# Reading the interface between a minibinder and a dynein light chain

Target, a dynein light chain from Selaginella moellendorffii: MSSSSSLSKLVRLKAADMGVTMQEHAFYCANQVLDAMDKLHCKRVAWTLKKEFDKAYGPAWHCIVGTSFGSYVTHSVGGFLYFSIGKVSVLLFQTAVELIEHH

Starting minibinder, 84 residues: MSMEEAIRKVLKKVSFEDVKGANAIVKELEDEEGNKYGFVINLENERIWAFTSKDAYNAKYYKVKIEEVDGKLKAEIEEELEEQ

Backbone model:
């Protein structure tokens, strides 16, 4: 029955300002794109997460993926997640497009 | 298979030592009919986000109790949670 089970990926949360359901969405999305690739393409992972989160939760999301990086960012309240999944670290955060204007 | 059966099946294959220090585990399985199930097992918040890949917006959430038994992770479903 090994065909009824796939690889597990371990998630380690490094920092979060994000609701639990959104975090779980990000973990799953990252898993799906990582599983779909033969070789690690960090930009592809970042692009996928950014696009999915823009679609699901509105713009503007930004994503950085790598095995080692430093970062320091400003983000919207509730829009920040920094985690590892498998061998990569993912930084996913939102800035307010609406900071420019309100209607 | 039922979502509860799928959850129990996926959790039988997780070793506690392999997940020590993790906040969550992402896992998938496929049943004999070709249905694909996805799970985010949230160890820190003791809940499981579960869905089929064909209908992800019908995800289900379960409150679980997670403990180690004989070097393996054991989870018991306590209740289904309302969607958020």
């Amino acid at each position: 029955m090994s065909s009824s089970s796939s690889l597990s990926k371990l998630v380690r949360l490094k920092a979060a300002d994000m609701g639990v359901t959104m975090q779980e969405h990000a973990f799953y999305c990252a898993n799906q794109v990582l599983d779909a690739m033969d070789k690690l393409h960090c930009k592809r992972v970042a692009w996928t997460l950014k696009k999915e989160f823009d679609k699901a939760y509105g713009p503007a999301w930004h994503c950085i993926v790598g095995t080692s990086f430093g970062s320091y960012v400003t983000h919207s309240v509730g829009g920040f997640l920094y985690f590892s999944i498998g061998k990569v670290s993912v930084l996913l955060f939102q800035t307010a497009v609406e900071l420019i204007e309100h209607h | 298979m039922s979502m509860e059966e799928a959850i129990r099946k996926v959790l039988k294959k997780v070793s506690f030592e392999d997940v020590k220090g993790a906040n969550a585990i992402v896992k998938e399985l496929e049943d004999e009919e070709g249905n694909k199930y996805g799970f985010v097992i949230n160890l820190e918040n003791e809940r499981i986000w579960a869905f089929t890949s064909k209908d992800a917006y019908n995800a289900k959430y379960y409150k679980v109790k997670i403990e180690e038994v004989d070097g393996k992770l054991k989870a018991e479903i306590e209740e289904e949670l309302e969607e958020q």

The binder's first strand pairs with the target strand running from Lys9 to Leu13 and continues beside the target's serine-rich N-terminal tail. The face of the binder's sheet lies against a target helix carrying Val20, Thr21, Glu24, Phe27, Tyr28 and, farther along, Asn31, Gln32 and Asp35.

All structures and binding effects described here are computed, not measured. Each design is made from and compared with the parent sequence, meaning the best one so far.

## The paired strand and the sheet face

Binder Ala24, in the first strand, makes a backbone hydrogen bond with target Val11 and packs against target Val11 and Phe27. What does A24V do?

Result: Predicted affinity falls sharply, and no reliable bound arrangement emerges. The space beside the paired strands is probably too tight for a branched side chain.

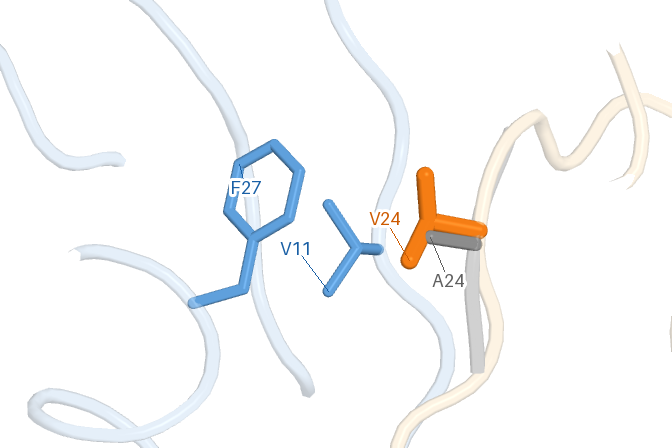
A24V beside target Val11 and Phe27, with the old side chain gray, the new one orange and target residues blue. Throughout, dashed lines are the polar contacts of just the one model drawn; a bond that most other predictions lack is treated as absent in the text.

Binder Trp49, in the third strand, rests on target Glu24, His25 and Tyr28. How does W49F compare?

Result: Predicted binding is about unchanged, and the parent sequence stays. Phenylalanine keeps the contacts with target Glu24 and Tyr28 but not His25, suggesting that the larger ring is dispensable.

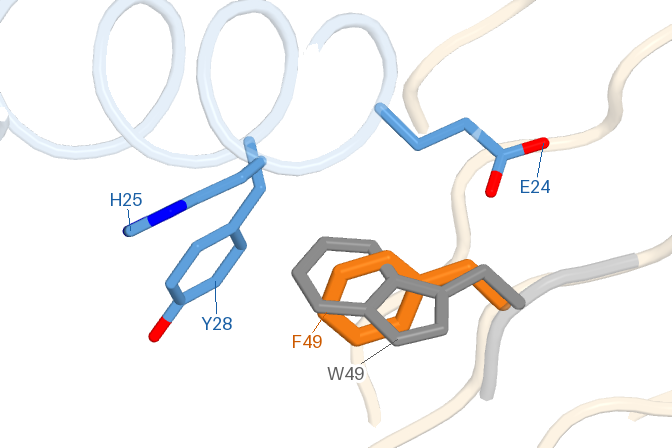
W49F with target Glu24, His25 and Tyr28.

Lys13, in the binder's helix, grazes target Ser5, while Lys27, in its first strand, hydrogen-bonds to the backbone of target Ser6 and leans on Ser8. What follows from K13A+K27V?

Result: The design is predicted to bind worse. Binder Ala13 has no lasting contact, and Val27 only brushes target Leu7 and Ser8. A looser hold on the tail may outweigh a new hydrogen bond from binder Tyr57 to target Glu52.

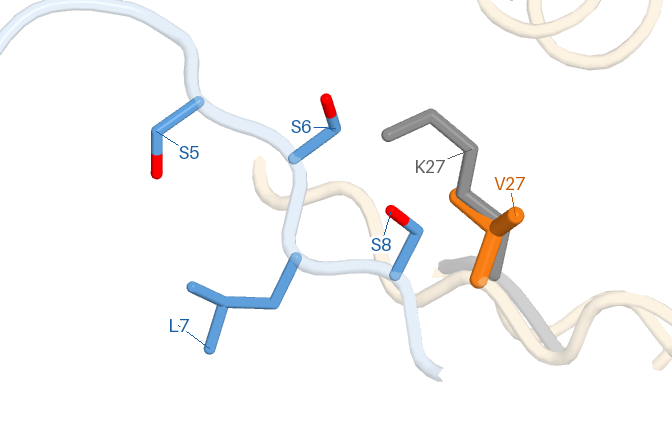
K27V beside target Ser5, Ser6, Leu7 and Ser8.

Lys9, in the binder's helix, lightly touches target Met1. First-strand Glu28 hydrogen-bonds to target Gln32 and sits near the like charge of Asp35. How does K9R+E28Q fare?

Result: The pair brings a predicted loss. Binder Gln28 hydrogen-bonds to target Gln32 and Asp35, binder Arg9 has no steady partner, and binder Asn45 leaves target Val20. Removing a repulsion would normally help, so the contacts do not readily explain the outcome.

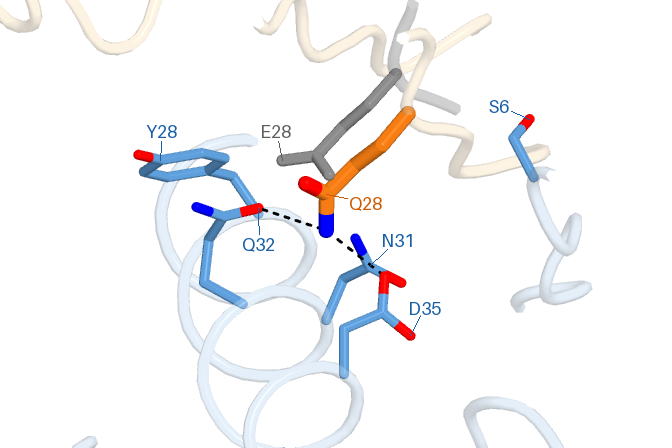
E28Q with target Asn31, Gln32 and Asp35 among its neighbors.

Binder Phe51, in the third strand, lies against target Tyr28. What happens with F51N?

Result: The swap is predicted to boost binding and enters the parent sequence. Asn51 only skims target Tyr28, and binder Val26 and Trp49 lose touch with target Tyr28 and His25, respectively. No new contact explains the gain, though the phenyl ring may have been too bulky.

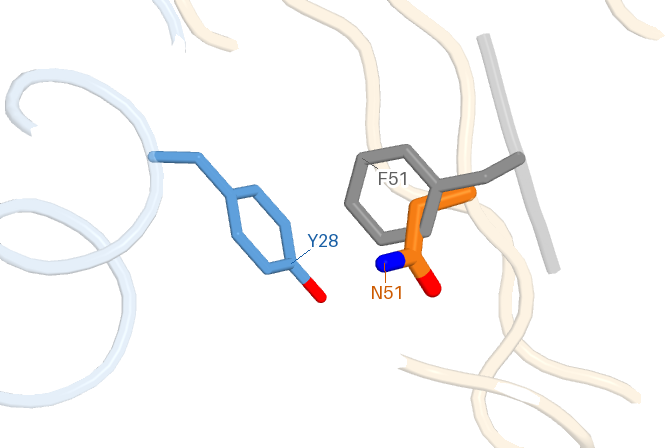
F51N next to target Tyr28.

## Around the target helix

Binder Val40, in the second strand, nestles against target Glu24, Phe27 and Tyr28. What is the effect of V40Y?

Result: A large predicted loss follows, with no dependable model of the complex. Tyrosine probably cannot fit where valine sits between sheet and helix.

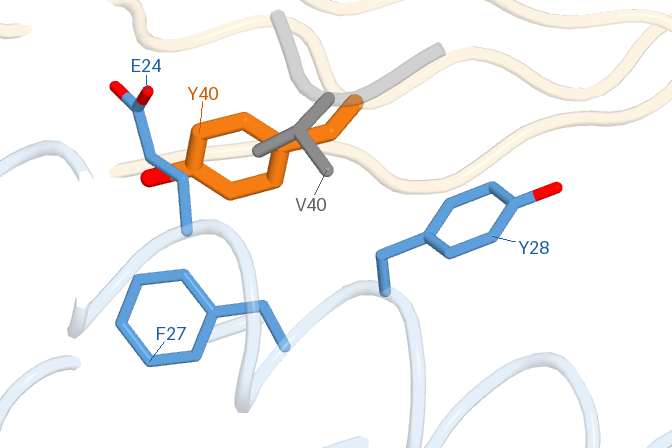
V40Y among target Glu24, Phe27 and Tyr28.

Binder Asn45, in a loop, contacts target Val20. How does N45L compare?

Result: Predicted affinity falls, although leucine still packs against target Val20. The contacts give no reason, but asparagine may suit the loop's shape or exposure better.

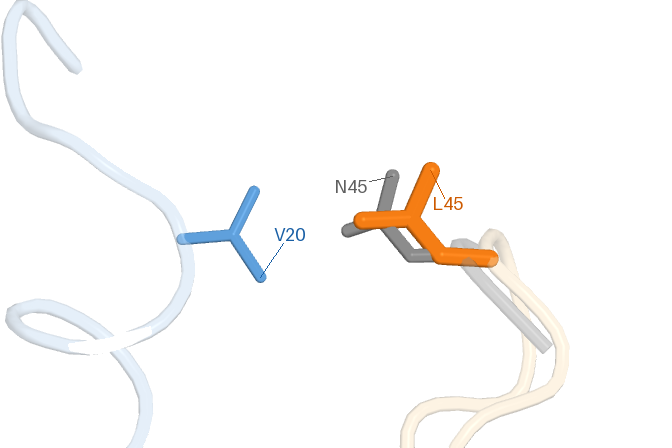
N45L beside target Val20.

Binder Ala24 sits against target Val11 and Phe27, and binder Trp49 now covers target Glu24 and Tyr28. What does A24V+W49Q do?

Result: This design is predicted to bind far worse and cannot be placed confidently on the target. A24V did much the same alone, so little can be learned about glutamine here.

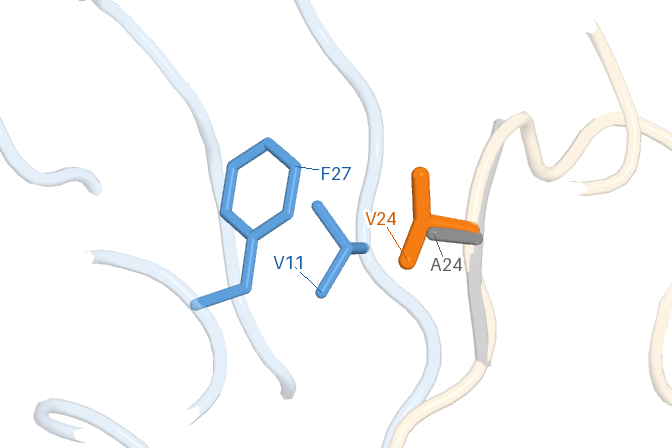
A24V with target Val11 and Phe27.

Binder Arg47, in the third strand, touches target Val20, hydrogen-bonds to Thr21 and forms a salt bridge with Glu24. What follows from R47Y?

Result: The swap is predicted to diminish binding greatly, leaving the complex uncertain. A rigid, neutral ring is probably a poor substitute for a flexible, positive side chain beside the target's glutamate.

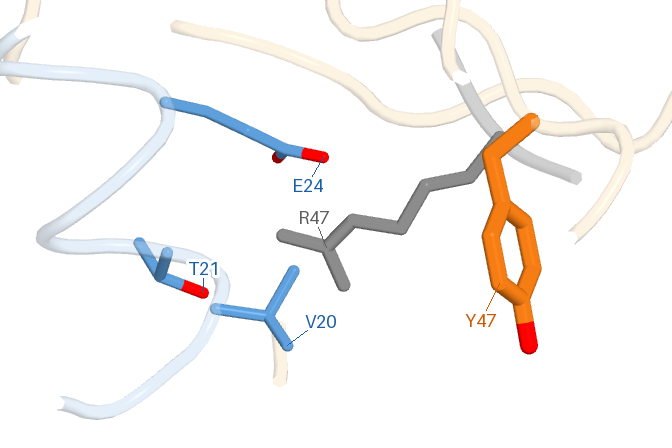
R47Y with target Val20, Thr21 and Glu24.

Ala22, in a binder loop, rests on target Leu10, while binder Arg47 reaches target Val20, Thr21 and Glu24. How does A22K+R47S fare?

Result: Predicted affinity falls steeply, and no trustworthy placement is found. Serine lacks arginine's reach and charge, and lysine may crowd target Leu10. Either swap, or both, could be responsible.

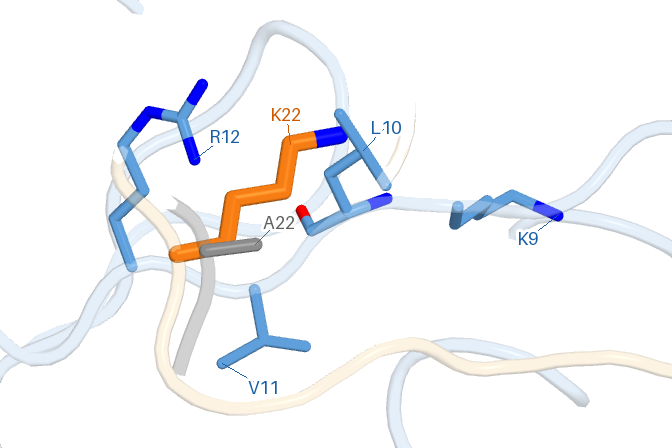
A22K laid onto the earlier design's pose, near target Lys9, Leu10, Val11 and Arg12.

Binder Asn51 skims target Tyr28, and Glu83, near the binder's C-terminus, has no regular target contact. What happens with N51I+E83V?

Result: The pair gives a predicted gain, and both swaps are carried forward. Ile51 packs against target Tyr28, and Val83 grazes target Thr21. Binder Tyr61 gains packing and a hydrogen bond with target Glu24, while binder Arg47 loses its hydrogen bond and salt bridge. Isoleucine may offer nonpolar contact without a ring's bulk, but neither swap can be credited alone.

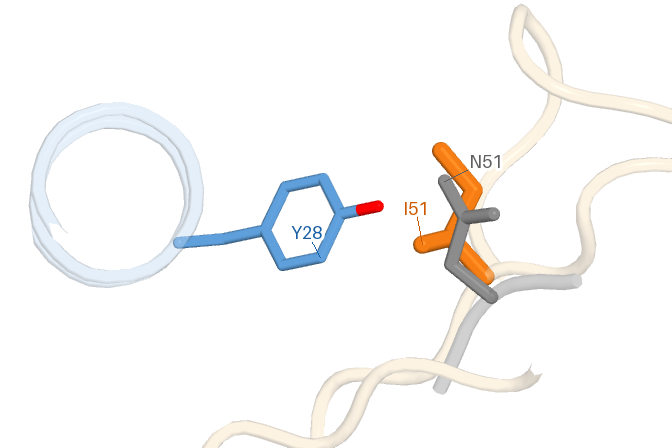
N51I beside target Tyr28.

## Along the binder's first strand

Binder Ile25 lies against target Ser8. Binder Glu28 pairs its backbone with target Ser6, hydrogen-bonds to Gln32 and remains near Asp35. What does I25Q+E28L do?

Result: There is a large predicted loss, with no convincing bound structure. Leucine may be mismatched to this polar patch, or glutamine may support the strand less well than isoleucine.

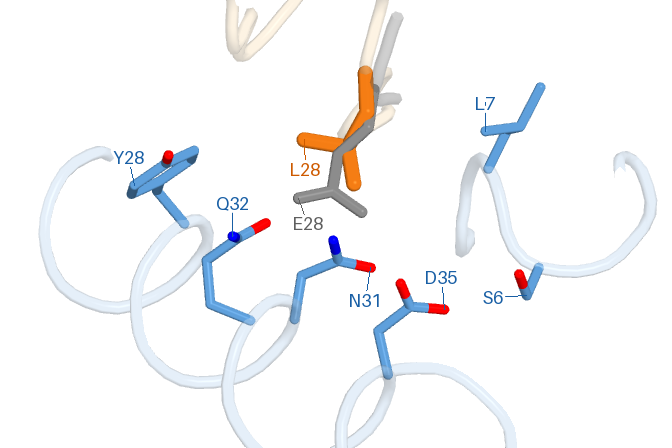
E28L near target Ser6, Asn31, Gln32 and Asp35.

Binder Ala24 still meets target Val11 and Phe27 in the parent sequence carrying Ile51 and Val83. How does A24V behave here?

Result: Again it is predicted to bind far worse, and its position on the target is unresolved. The swaps elsewhere have apparently opened no room for valine.

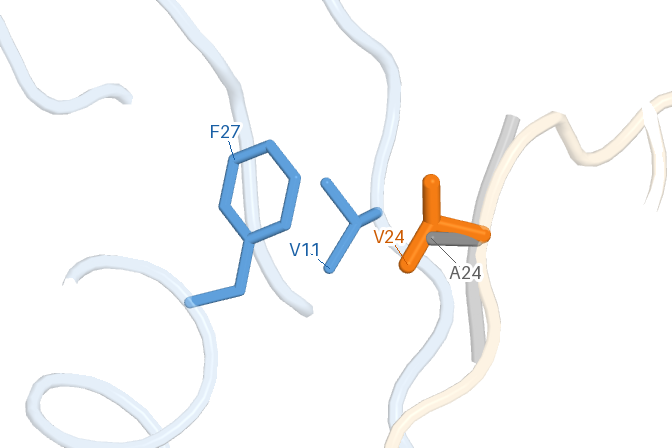
A24V next to target Val11 and Phe27.

Binder Leu29 contacts target Ser5, farther along the strand from where Ala24 meets target Val11 and Phe27. What is the effect of A24V+L29Y?

Result: The pair is predicted to diminish binding severely, and no reliable complex emerges. A24V is probably enough to account for this, leaving tyrosine's own effect unknown.

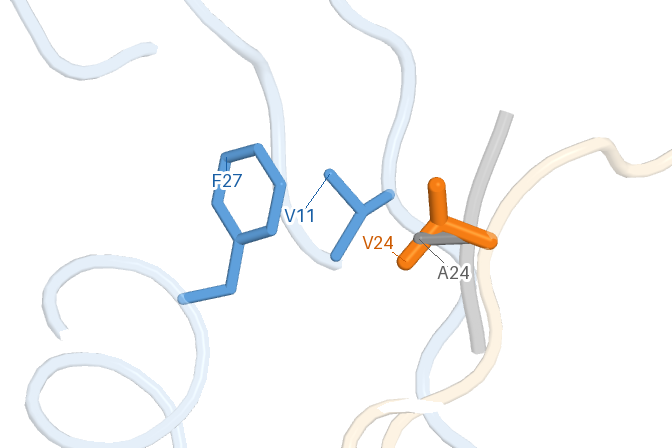
A24V alongside target Val11 and Phe27.

## The helix face and the interface edges

Binder Trp49 once more spans target Glu24, His25 and Tyr28. How does W49M compare?

Result: Predicted affinity rises, and the swap joins the parent sequence. Met49 packs against target Glu24 and Tyr28. Binder Asn45 and Arg47 regain contact with target Val20, and Arg47 again hydrogen-bonds to target Thr21, while binder Tyr61 lets go of target Glu24. A flexible nonpolar chain may let the sheet settle better than either aromatic residue does.

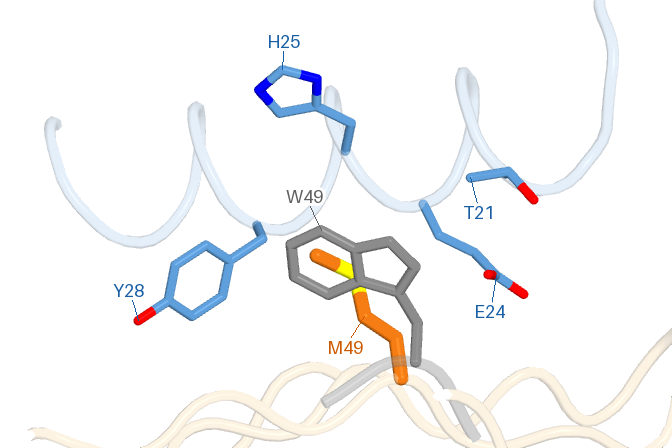
W49M with target Thr21, Glu24, His25 and Tyr28.

Glu17, in a binder loop, has no lasting target contact, and binder Glu28 hydrogen-bonds to target Gln32 close to Asp35. What follows from E17V+E28N?

Result: The design is predicted to bind better and becomes the parent sequence. Asn28 hydrogen-bonds to target Asn31, Gln32 and Asp35 and makes backbone bonds with Ser6, while Val17 brushes target Leu10. Asparagine removes the like charge and may fit better than the longer glutamine, although neither amide is tested alone.

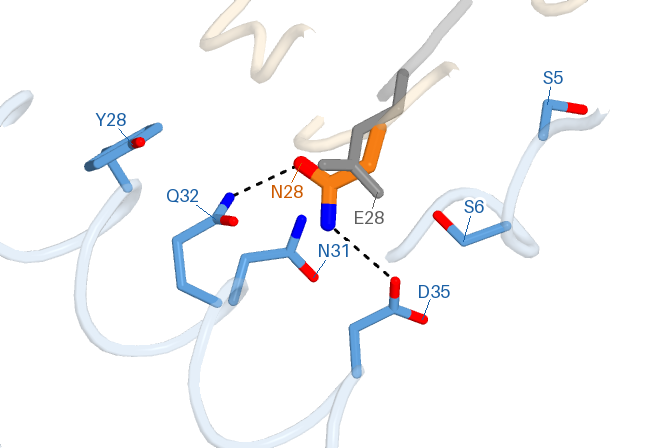
E28N among target Ser6, Asn31, Gln32 and Asp35.

Binder Asp31, at the end of the first strand, makes only glancing contact with target Ser3. What does D31S do?

Result: A large predicted loss follows, and the binder has no well-defined placement. So faint a contact does not explain this. Aspartate may instead stabilize the binder's adjoining turn.

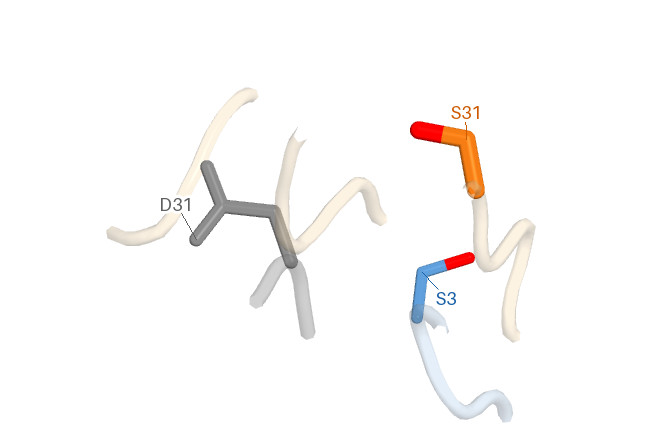
D31S laid onto the earlier design's pose, beside target Ser3.

Binder Val83, in the terminal loop, just reaches target Thr21. How does V83I fare?

Result: Predicted affinity holds about level, so valine stays. Isoleucine touches target Thr21 just as lightly, suggesting that the extra carbon finds little to pack against.

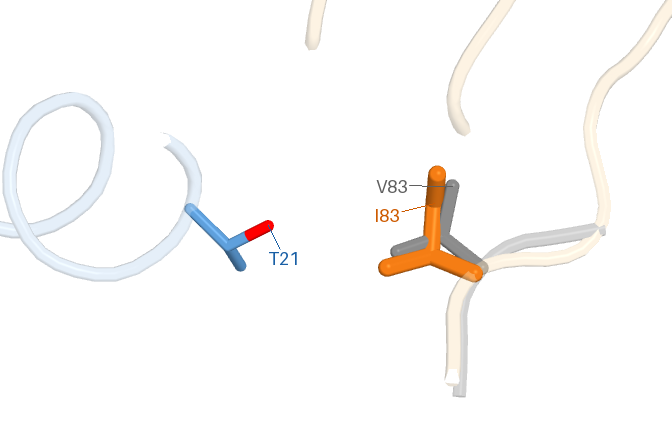
V83I near target Thr21.

## The whole interface

The best design carries E17V+E28N+W49M+F51I+E83V. It has a confidently modelled interface and is predicted to bind far better than the starting minibinder.

Final sequence: MSMEEAIRKVLKKVSFVDVKGANAIVKNLEDEEGNKYGFVINLENERIMAITSKDAYNAKYYKVKIEEVDGKLKAEIEEELEVQ

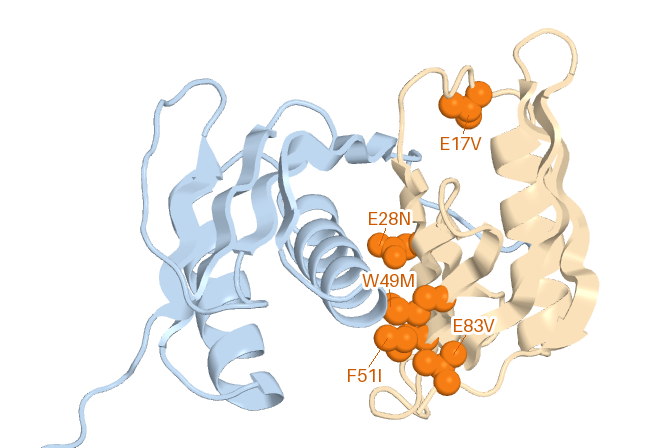
The final complex, with the target pale blue, the binder pale orange and side chains that differ from the start shown as orange spheres.

The predictions favor a binder strand whose backbone pairs with the target: binder Asn23 and Ala24 with target Val11, binder Val26 with target Lys9, and binder Asn28 and Glu30 with the target's tail. Beside target Phe27, they favor compact side chains, with alanine at binder position 24 and valine at 40.

Over target Tyr28, the preferred design uses medium-sized nonpolar residues, binder Met49 and Ile51, in place of aromatic rings. Polar groups flank this patch. Binder Arg47 reaches target Thr21 and Glu24, and the short, neutral binder Asn28 meets target Asn31, Gln32 and Asp35. The support for Ile51 and Asn28 comes from paired swaps.

The predictions argue against valine at binder position 24, tyrosine at 40 or 47, leucine at 45 and serine at 31. They favor keeping binder Asp31 even though it scarcely meets the target.